Point mutations in a minibinder against holo-[acyl-carrier-protein] synthase

The target, holo-[acyl-carrier-protein] synthase from Bacilli: MVAGIGIDLIDLDHMASVCQKQPRIFEKILTEKEIEVYERYGEKRKLEFLAGRYAVKEAFSKAMGTGIGKTVTFKSISVLTNNKGQPVVVKSPYEGNVFVSISHSQKMAVAQVVLEKIK

The starting binder, 92 residues in three helices: GLSPKEQAKLEKKIEKAMDKLFADAREFSKSEPLTKGNIPPYIKRLKKIQKALEHLAKLLKKDEYKKKEHKVVKAMAKLWLALIKRLEKQLQ

Co-folded model of the target and the binder:
């Protein structure tokens, strides 16, 4: 049973500007395991990865109905890549199924999250 | 494949379709979360996103440099359609 749906978008130029002014902002958004992946990328791919993870976590918070705050934090959600290169939520505050998708253009990242109850 | 001019024109169309998807997604993000009392108007908002995803997927299919993006957006469109059908069953 669908329990919540979220979608979010990030302007990549805006994210790049934020990163320029706060070079360590990724430490506030990414978990330690995500940082390990992030640090292996070149600058263009780092930006896409960071924007995608930010978008997924915002979409997750909207699917929960809470927003980012006390219940759902950036660090409470971890999104890694499976063997097929697909994003998978490996840690979250939601006890049911969590499905995510991420897409990019040169200007934007979009993410969607679906929460499903388990019986 | 496409000439350089045809490729640039296609990428401009993809950019416009992405902008529309982002505008529709922003509008959806401002709406209330799913509840028992808001299923019909919520479905209407989902259909708007689903149509934008389908349009973007069709354009991405034409771009040989965007195969990964096409797969992701196509999967998103299928998921969105399946969610709409599930919610319609919850009304019954």

The site lay mostly on the target's strands. Ile5, Ile7, Leu9, Met108, Val110 and Val114 offered hydrophobic surface, with polar Ser103 and Gln112 among them. The starting binder also reached the target's N-terminal Met1 and Val2, as well as Lys62, Gly65 and Glu116. Every verdict on binding here came from a prediction, and the structures too were computed rather than measured. Each variant was compared with the baseline, meaning the best design up to that point.

The first mutation was W80N, in helix 3, where the binder's Trp80 lay against target Ile5, Ile7 and Gln112. The prediction marked it as probably a much better binder, and it became the baseline. Asn80 hydrogen-bonded to Gln112, and contacts shifted elsewhere: binder Ala25 met target Leu9, and binder Phe28 and Leu34 met Ile5. Binder Ser29 and Met76 left Lys62 and Gln112 respectively, and Tyr42 lost its hydrogen bond to the Ile5 backbone. A small amide may have suited the glutamine while letting the binder settle in a way the bulky indole had prevented.

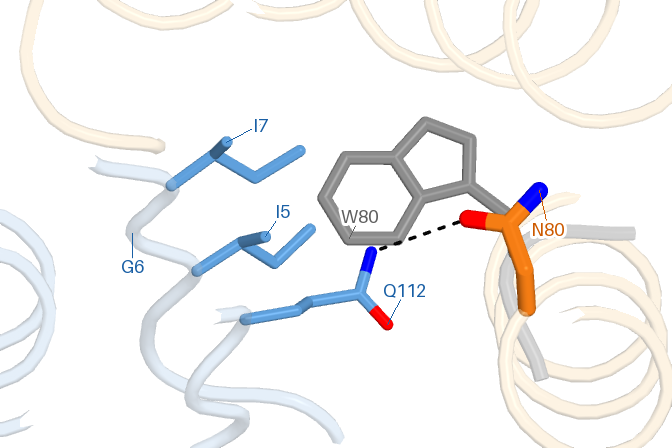
W80N beside target Ile5, Ile7 and Gln112, with the old side chain in gray, the new one in orange and target residues in blue. Each close-up shows one of several predicted models, with close polar atoms joined by dashes; some don't hold up in repeat predictions, and the text doesn't count them.

L34K changed a binder loop leucine that rested on target Val2, Gly4 and Ile5. The variant was predicted to bind far less strongly. It could not be placed on the target with confidence, so there were no new contacts to read, but a charged side chain was presumably a poor match for that nonpolar patch.

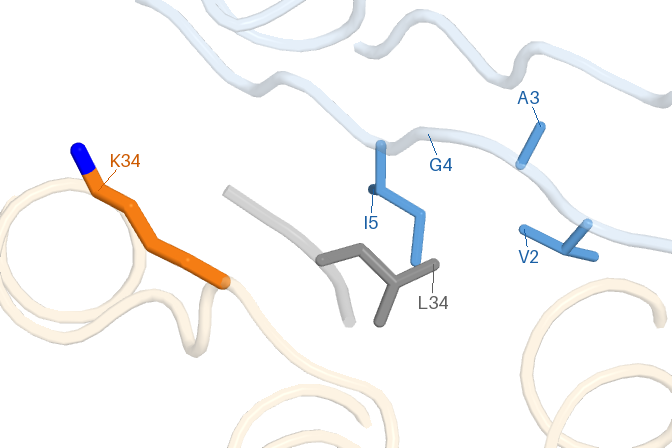
L34K laid onto the earlier design's pose, with target Val2, Ala3, Gly4 and Ile5.

L87K replaced a helix 3 leucine in contact with target Val2 and Ile5. The model indicated severely impaired binding. No reliable bound arrangement emerged. Leucine can cover aliphatic side chains at little cost, whereas lysine would probably have had to pull its charge partly out of water to do so.

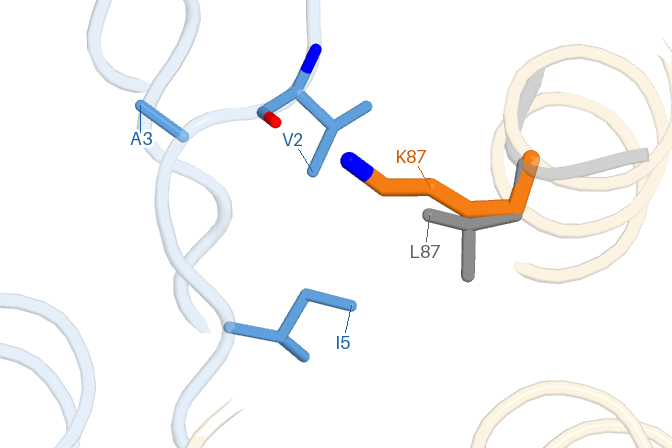
L87K laid onto the earlier design's pose, with target Val2, Ala3 and Ile5.

In helix 2, L46E altered a leucine that only grazed target Ile5 and Gln112. The binder bearing it fell far short of the baseline in the prediction. Glu46 sat against Ile5, which suggested the cost of placing a carboxylate on hydrophobic surface. The leucine may also have supported the binder's own core.

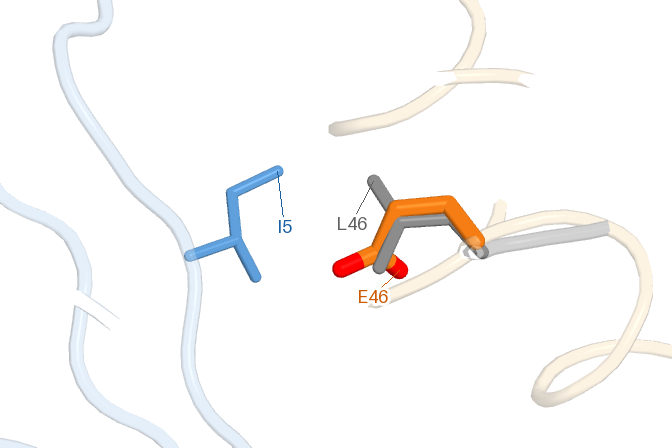
L46E near target Ile5, with the old binder laid onto the new pose.

L34R put arginine in place of the loop leucine that covered target Val2, Gly4 and Ile5. Predicted engagement with the target faded sharply. As with lysine, the model found no dependable placement, so a long aliphatic stem ending in a positive charge seemed unable to stand in for leucine.

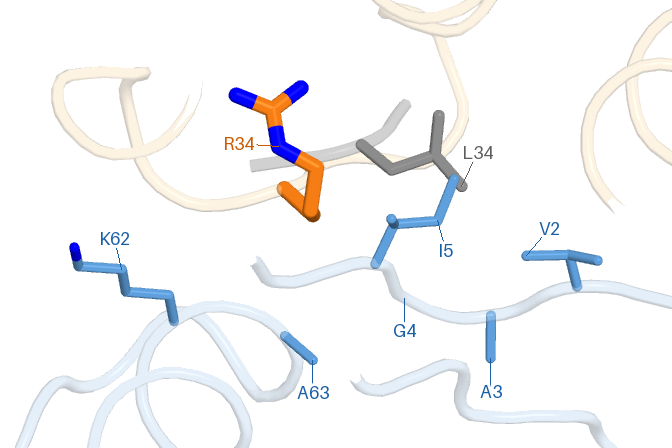
L34R with target Val2 through Ile5, Lys62 and Ala63.

F28Y added a hydroxyl to the helix 1 ring that lay across target Ile5 and Ile7. The computed verdict was that this was probably a worse binder. Tyr28 kept Ile7 but lost Ile5, perhaps because the ring had to shift to keep its polar tip solvated.

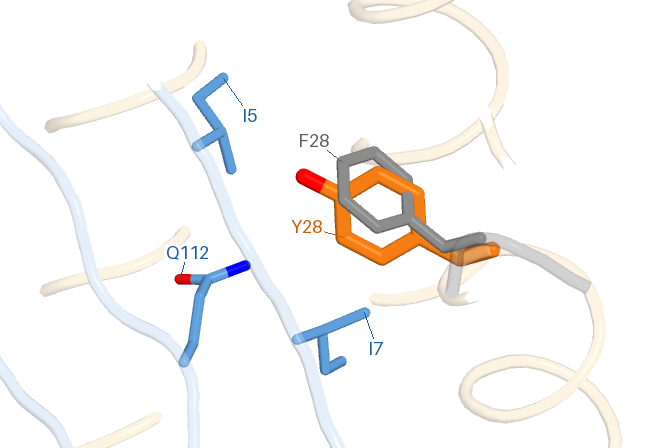
F28Y with target Ile5, Ile7 and Gln112.

M18W, also in helix 1, replaced a methionine that touched Ser105 in a target loop. This variant was expected to bind much more strongly, making W80N/M18W the baseline. Trp18 contacted both His104 and Ser105, and binder Leu79 picked up target Val100. The broad, rigid indole probably covered the junction of strand and loop more fully than methionine could.

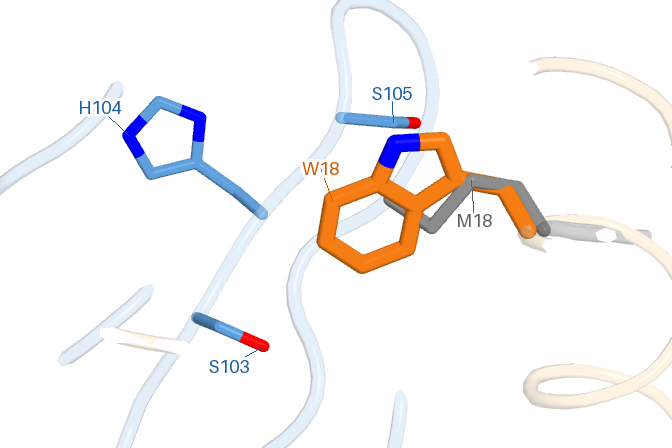
M18W with target Ser103, His104 and Ser105.

R86P changed a helix 3 arginine that leaned on target Val2 and formed a salt bridge with Glu116. Modelling pointed to greatly impaired binding, and the binder's position became uncertain. Proline lacks the backbone NH that a helix uses for hydrogen bonding, so distortion of helix 3 was a plausible cause.

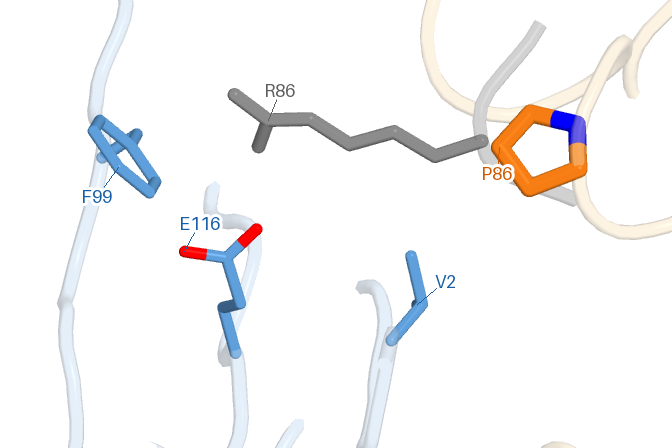
R86P with target Val2, Phe99 and Glu116.

W18N exchanged the binder tryptophan lying on target His104 and Ser105 for a small amide. The resulting binder was predicted to underperform the baseline. Asn18 reached only Ser105, and binder Leu79 lost target Val100. That mirrored the contacts seen with methionine and supported the idea that this position benefited from a large ring.

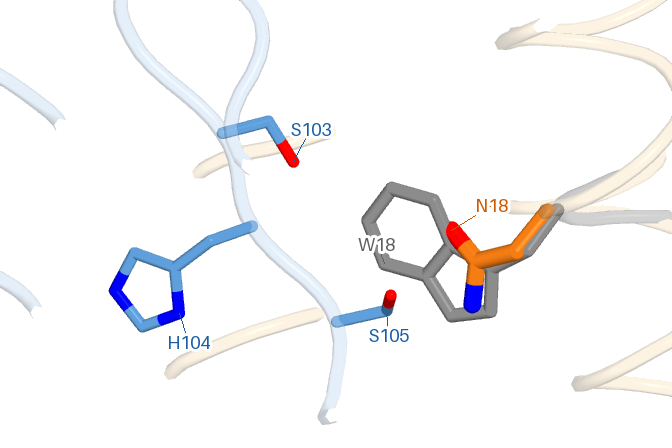
W18N with target Ser103, His104 and Ser105.

V73I enlarged a helix 3 valine that just brushed target Ser103. Modelled engagement stayed about level, and the mutation was not kept. Ile73 remained on the fringe of Ser103, so the extra carbon apparently found little to do. Binder Leu79 lost target Val100 here too, suggesting that this contact alone did not explain the results at position 18.

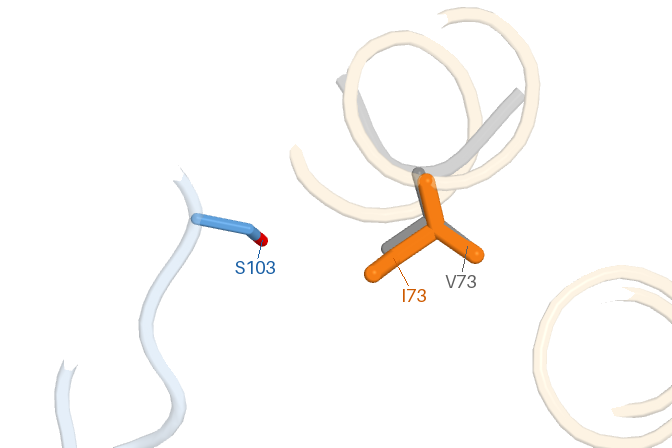
V73I with target Ser103.

F22D replaced a helix 1 phenylalanine nestled among target Leu9, Ser105, Met108 and Val110. It came out of the calculation as probably a far worse binder. Asp22 retained only Leu9 and Met108, and binder Leu79 lost Val100. Binder Trp18 gained Met108, and Ser29 hydrogen-bonded to target Lys62 and the Ile7 backbone. Those additions apparently could not make up for trading a ring for a charge in a largely hydrophobic patch.

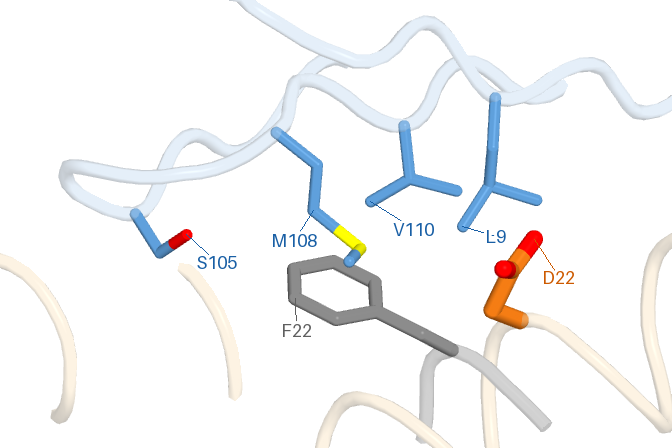
F22D with target Leu9, Ser105, Met108 and Val110.

R86A shortened the helix 3 arginine that contacted target Val2 and paired with Glu116. The variant was predicted to bind about as strongly as the baseline, which stayed unchanged. Ala86 made no salt bridge and only skimmed Val2. The charge pair therefore seemed dispensable, and the penalty for proline more likely came from its effect on the helix.

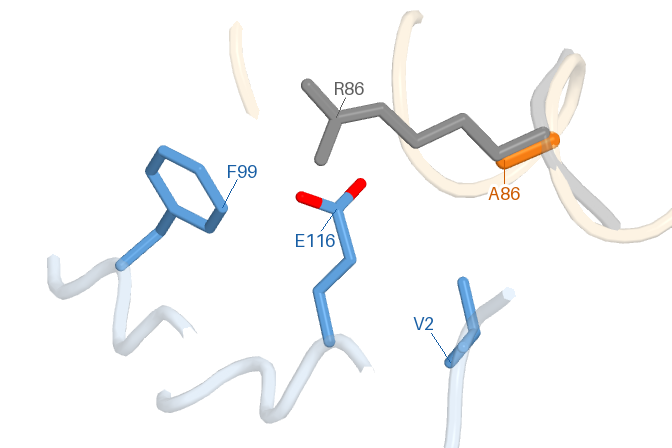
R86A with target Val2, Phe99 and Glu116.

Near the end of helix 3, Q90V changed a glutamine that touched target Met1 and Val2 and hydrogen-bonded to the Val2 backbone. The model reported badly impaired binding. Val90 made no consistent contact, and binder Leu87 lost target Ile5. Valine has neither the reach nor the amide of glutamine, and this end of the helix probably loosened without them.

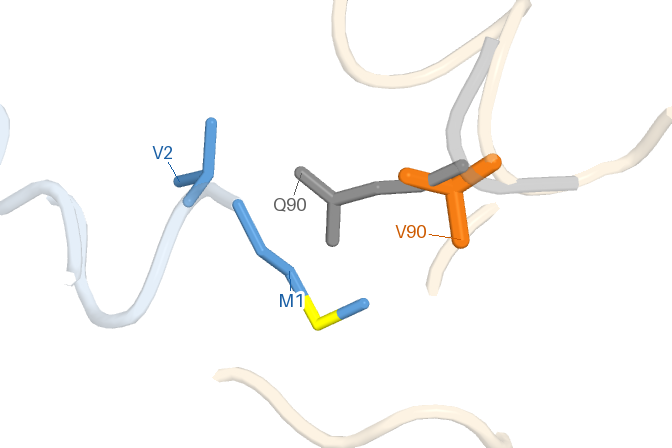
Q90V with target Met1 and Val2.

F22V put a small hydrophobic side chain where the binder's phenylalanine met target Leu9, Ser105, Met108 and Val110. In the prediction, this binder trailed the baseline. Val22 reached only Leu9 and Met108, and binder Met76 also lost target Val110. The penalty was milder than with aspartate, suggesting that both nonpolar character and size mattered here.

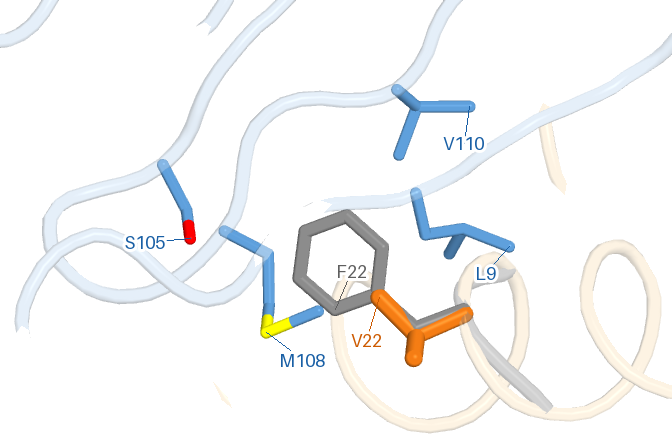
F22V with target Leu9, Ser105, Met108 and Val110.

K71R swapped one positive side chain for another at a helix 3 position in marginal contact with target Lys84. Engagement was expected to hold steady, and the baseline kept its lysine. Arg71 had no lasting contact with the target, so the exchange probably took place mostly in solvent.

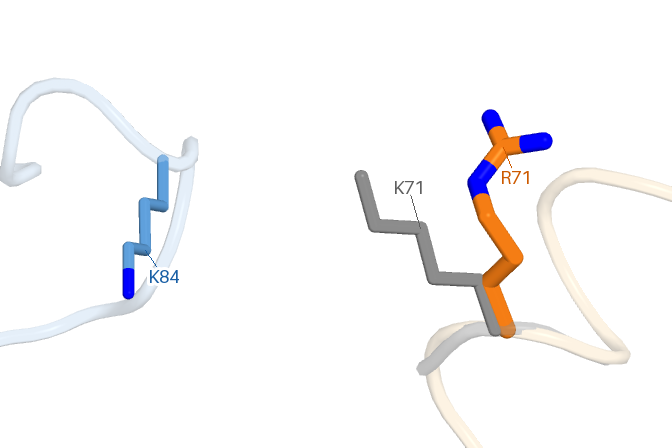
K71R with target Lys84.

V72N replaced a helix 3 valine that rested against target Ser103. The prediction labelled it probably a better binder, and W80N/M18W/V72N became the baseline. Asn72 stayed against Ser103 and added a hydrogen bond to it through its own backbone, while binder Leu79 gained target Val114. Because the new bond came from the backbone, the benefit may have reflected a small repositioning of the helix as well as a more polar neighbour for the serine.

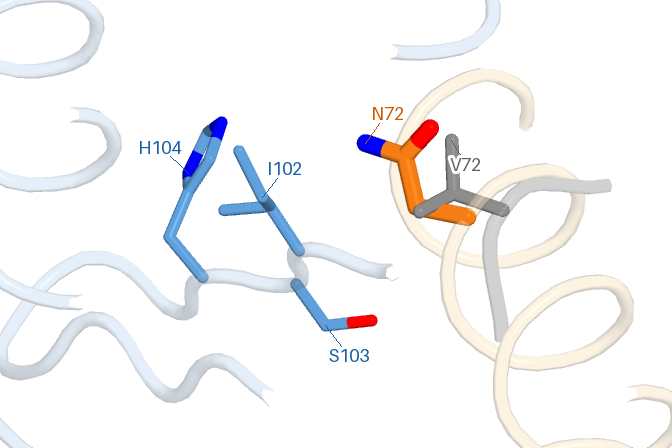
V72N with target Ile102, Ser103 and His104.

R86K substituted lysine for the binder arginine that lay on target Val2 and bridged to Glu116. Computed binding was about as strong as before, and the mutation was not carried forward. Lys86 preserved both interactions, as suited a similarly long, positive side chain. Binder Lys68 also formed a salt bridge with target Glu48, to no evident advantage.

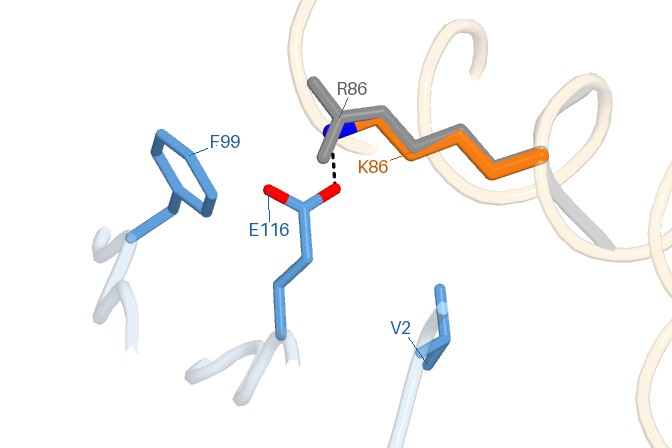
R86K with target Val2, Phe99 and Glu116.

R26A trimmed a helix 1 arginine that lightly touched target Leu9 and Met108. The model showed essentially unaltered binding, so the baseline stood. Ala26 kept only a faint contact with Leu9, and the long side chain had apparently contributed little.

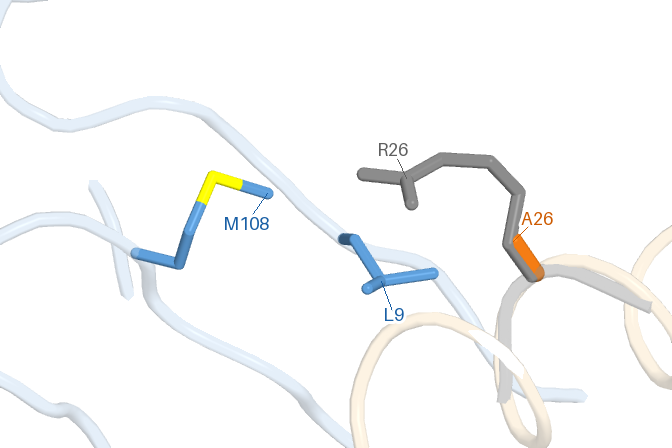
R26A with target Leu9 and Met108.

The best design overall was W80N/M18W/V72N, which had a confidently modelled interface and was predicted to bind far better than the start. Its sequence: GLSPKEQAKLEKKIEKAWDKLFADAREFSKSEPLTKGNIPPYIKRLKKIQKALEHLAKLLKKDEYKKKEHKNVKAMAKLNLALIKRLEKQLQ

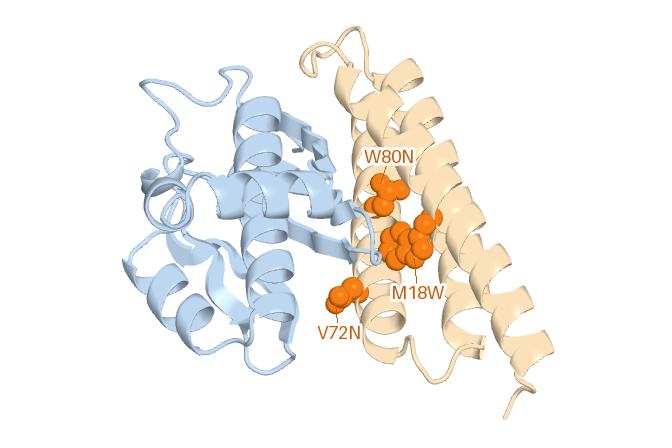
The whole final complex, with the target in pale blue, the binder in pale orange and the side chains changed by W80N/M18W/V72N as orange spheres.

Taken together, the predictions favored a binder that covered the target's hydrophobic strands with nonpolar side chains. On helix 1, that meant Phe22 over target Leu9, Met108 and Val110, Phe28 across Ile5 and Ile7, and a large ring at position 18 beside His104 and Ser105. Binder Leu34 and Leu87 covered target Val2 and Ile5, and leucine was much preferred to glutamate at position 46. Binder Met76, Leu79 and Leu83 also lay on the strands, although no variant tested them.

Polar side chains were favored where the target offered a polar partner: binder Asn80 at Gln112, Asn72 beside Ser103, and Gln90 at the Val2 backbone. Binder positions 26, 71 and 73 tolerated the changes tried, and position 86 accepted alanine or lysine. The predictions argued against the charges tried at positions 22, 34, 46 and 87, small side chains at 18 and 22, a hydroxyl on the ring at 28, tryptophan at 80, valine at 90, and proline within the helix at 86.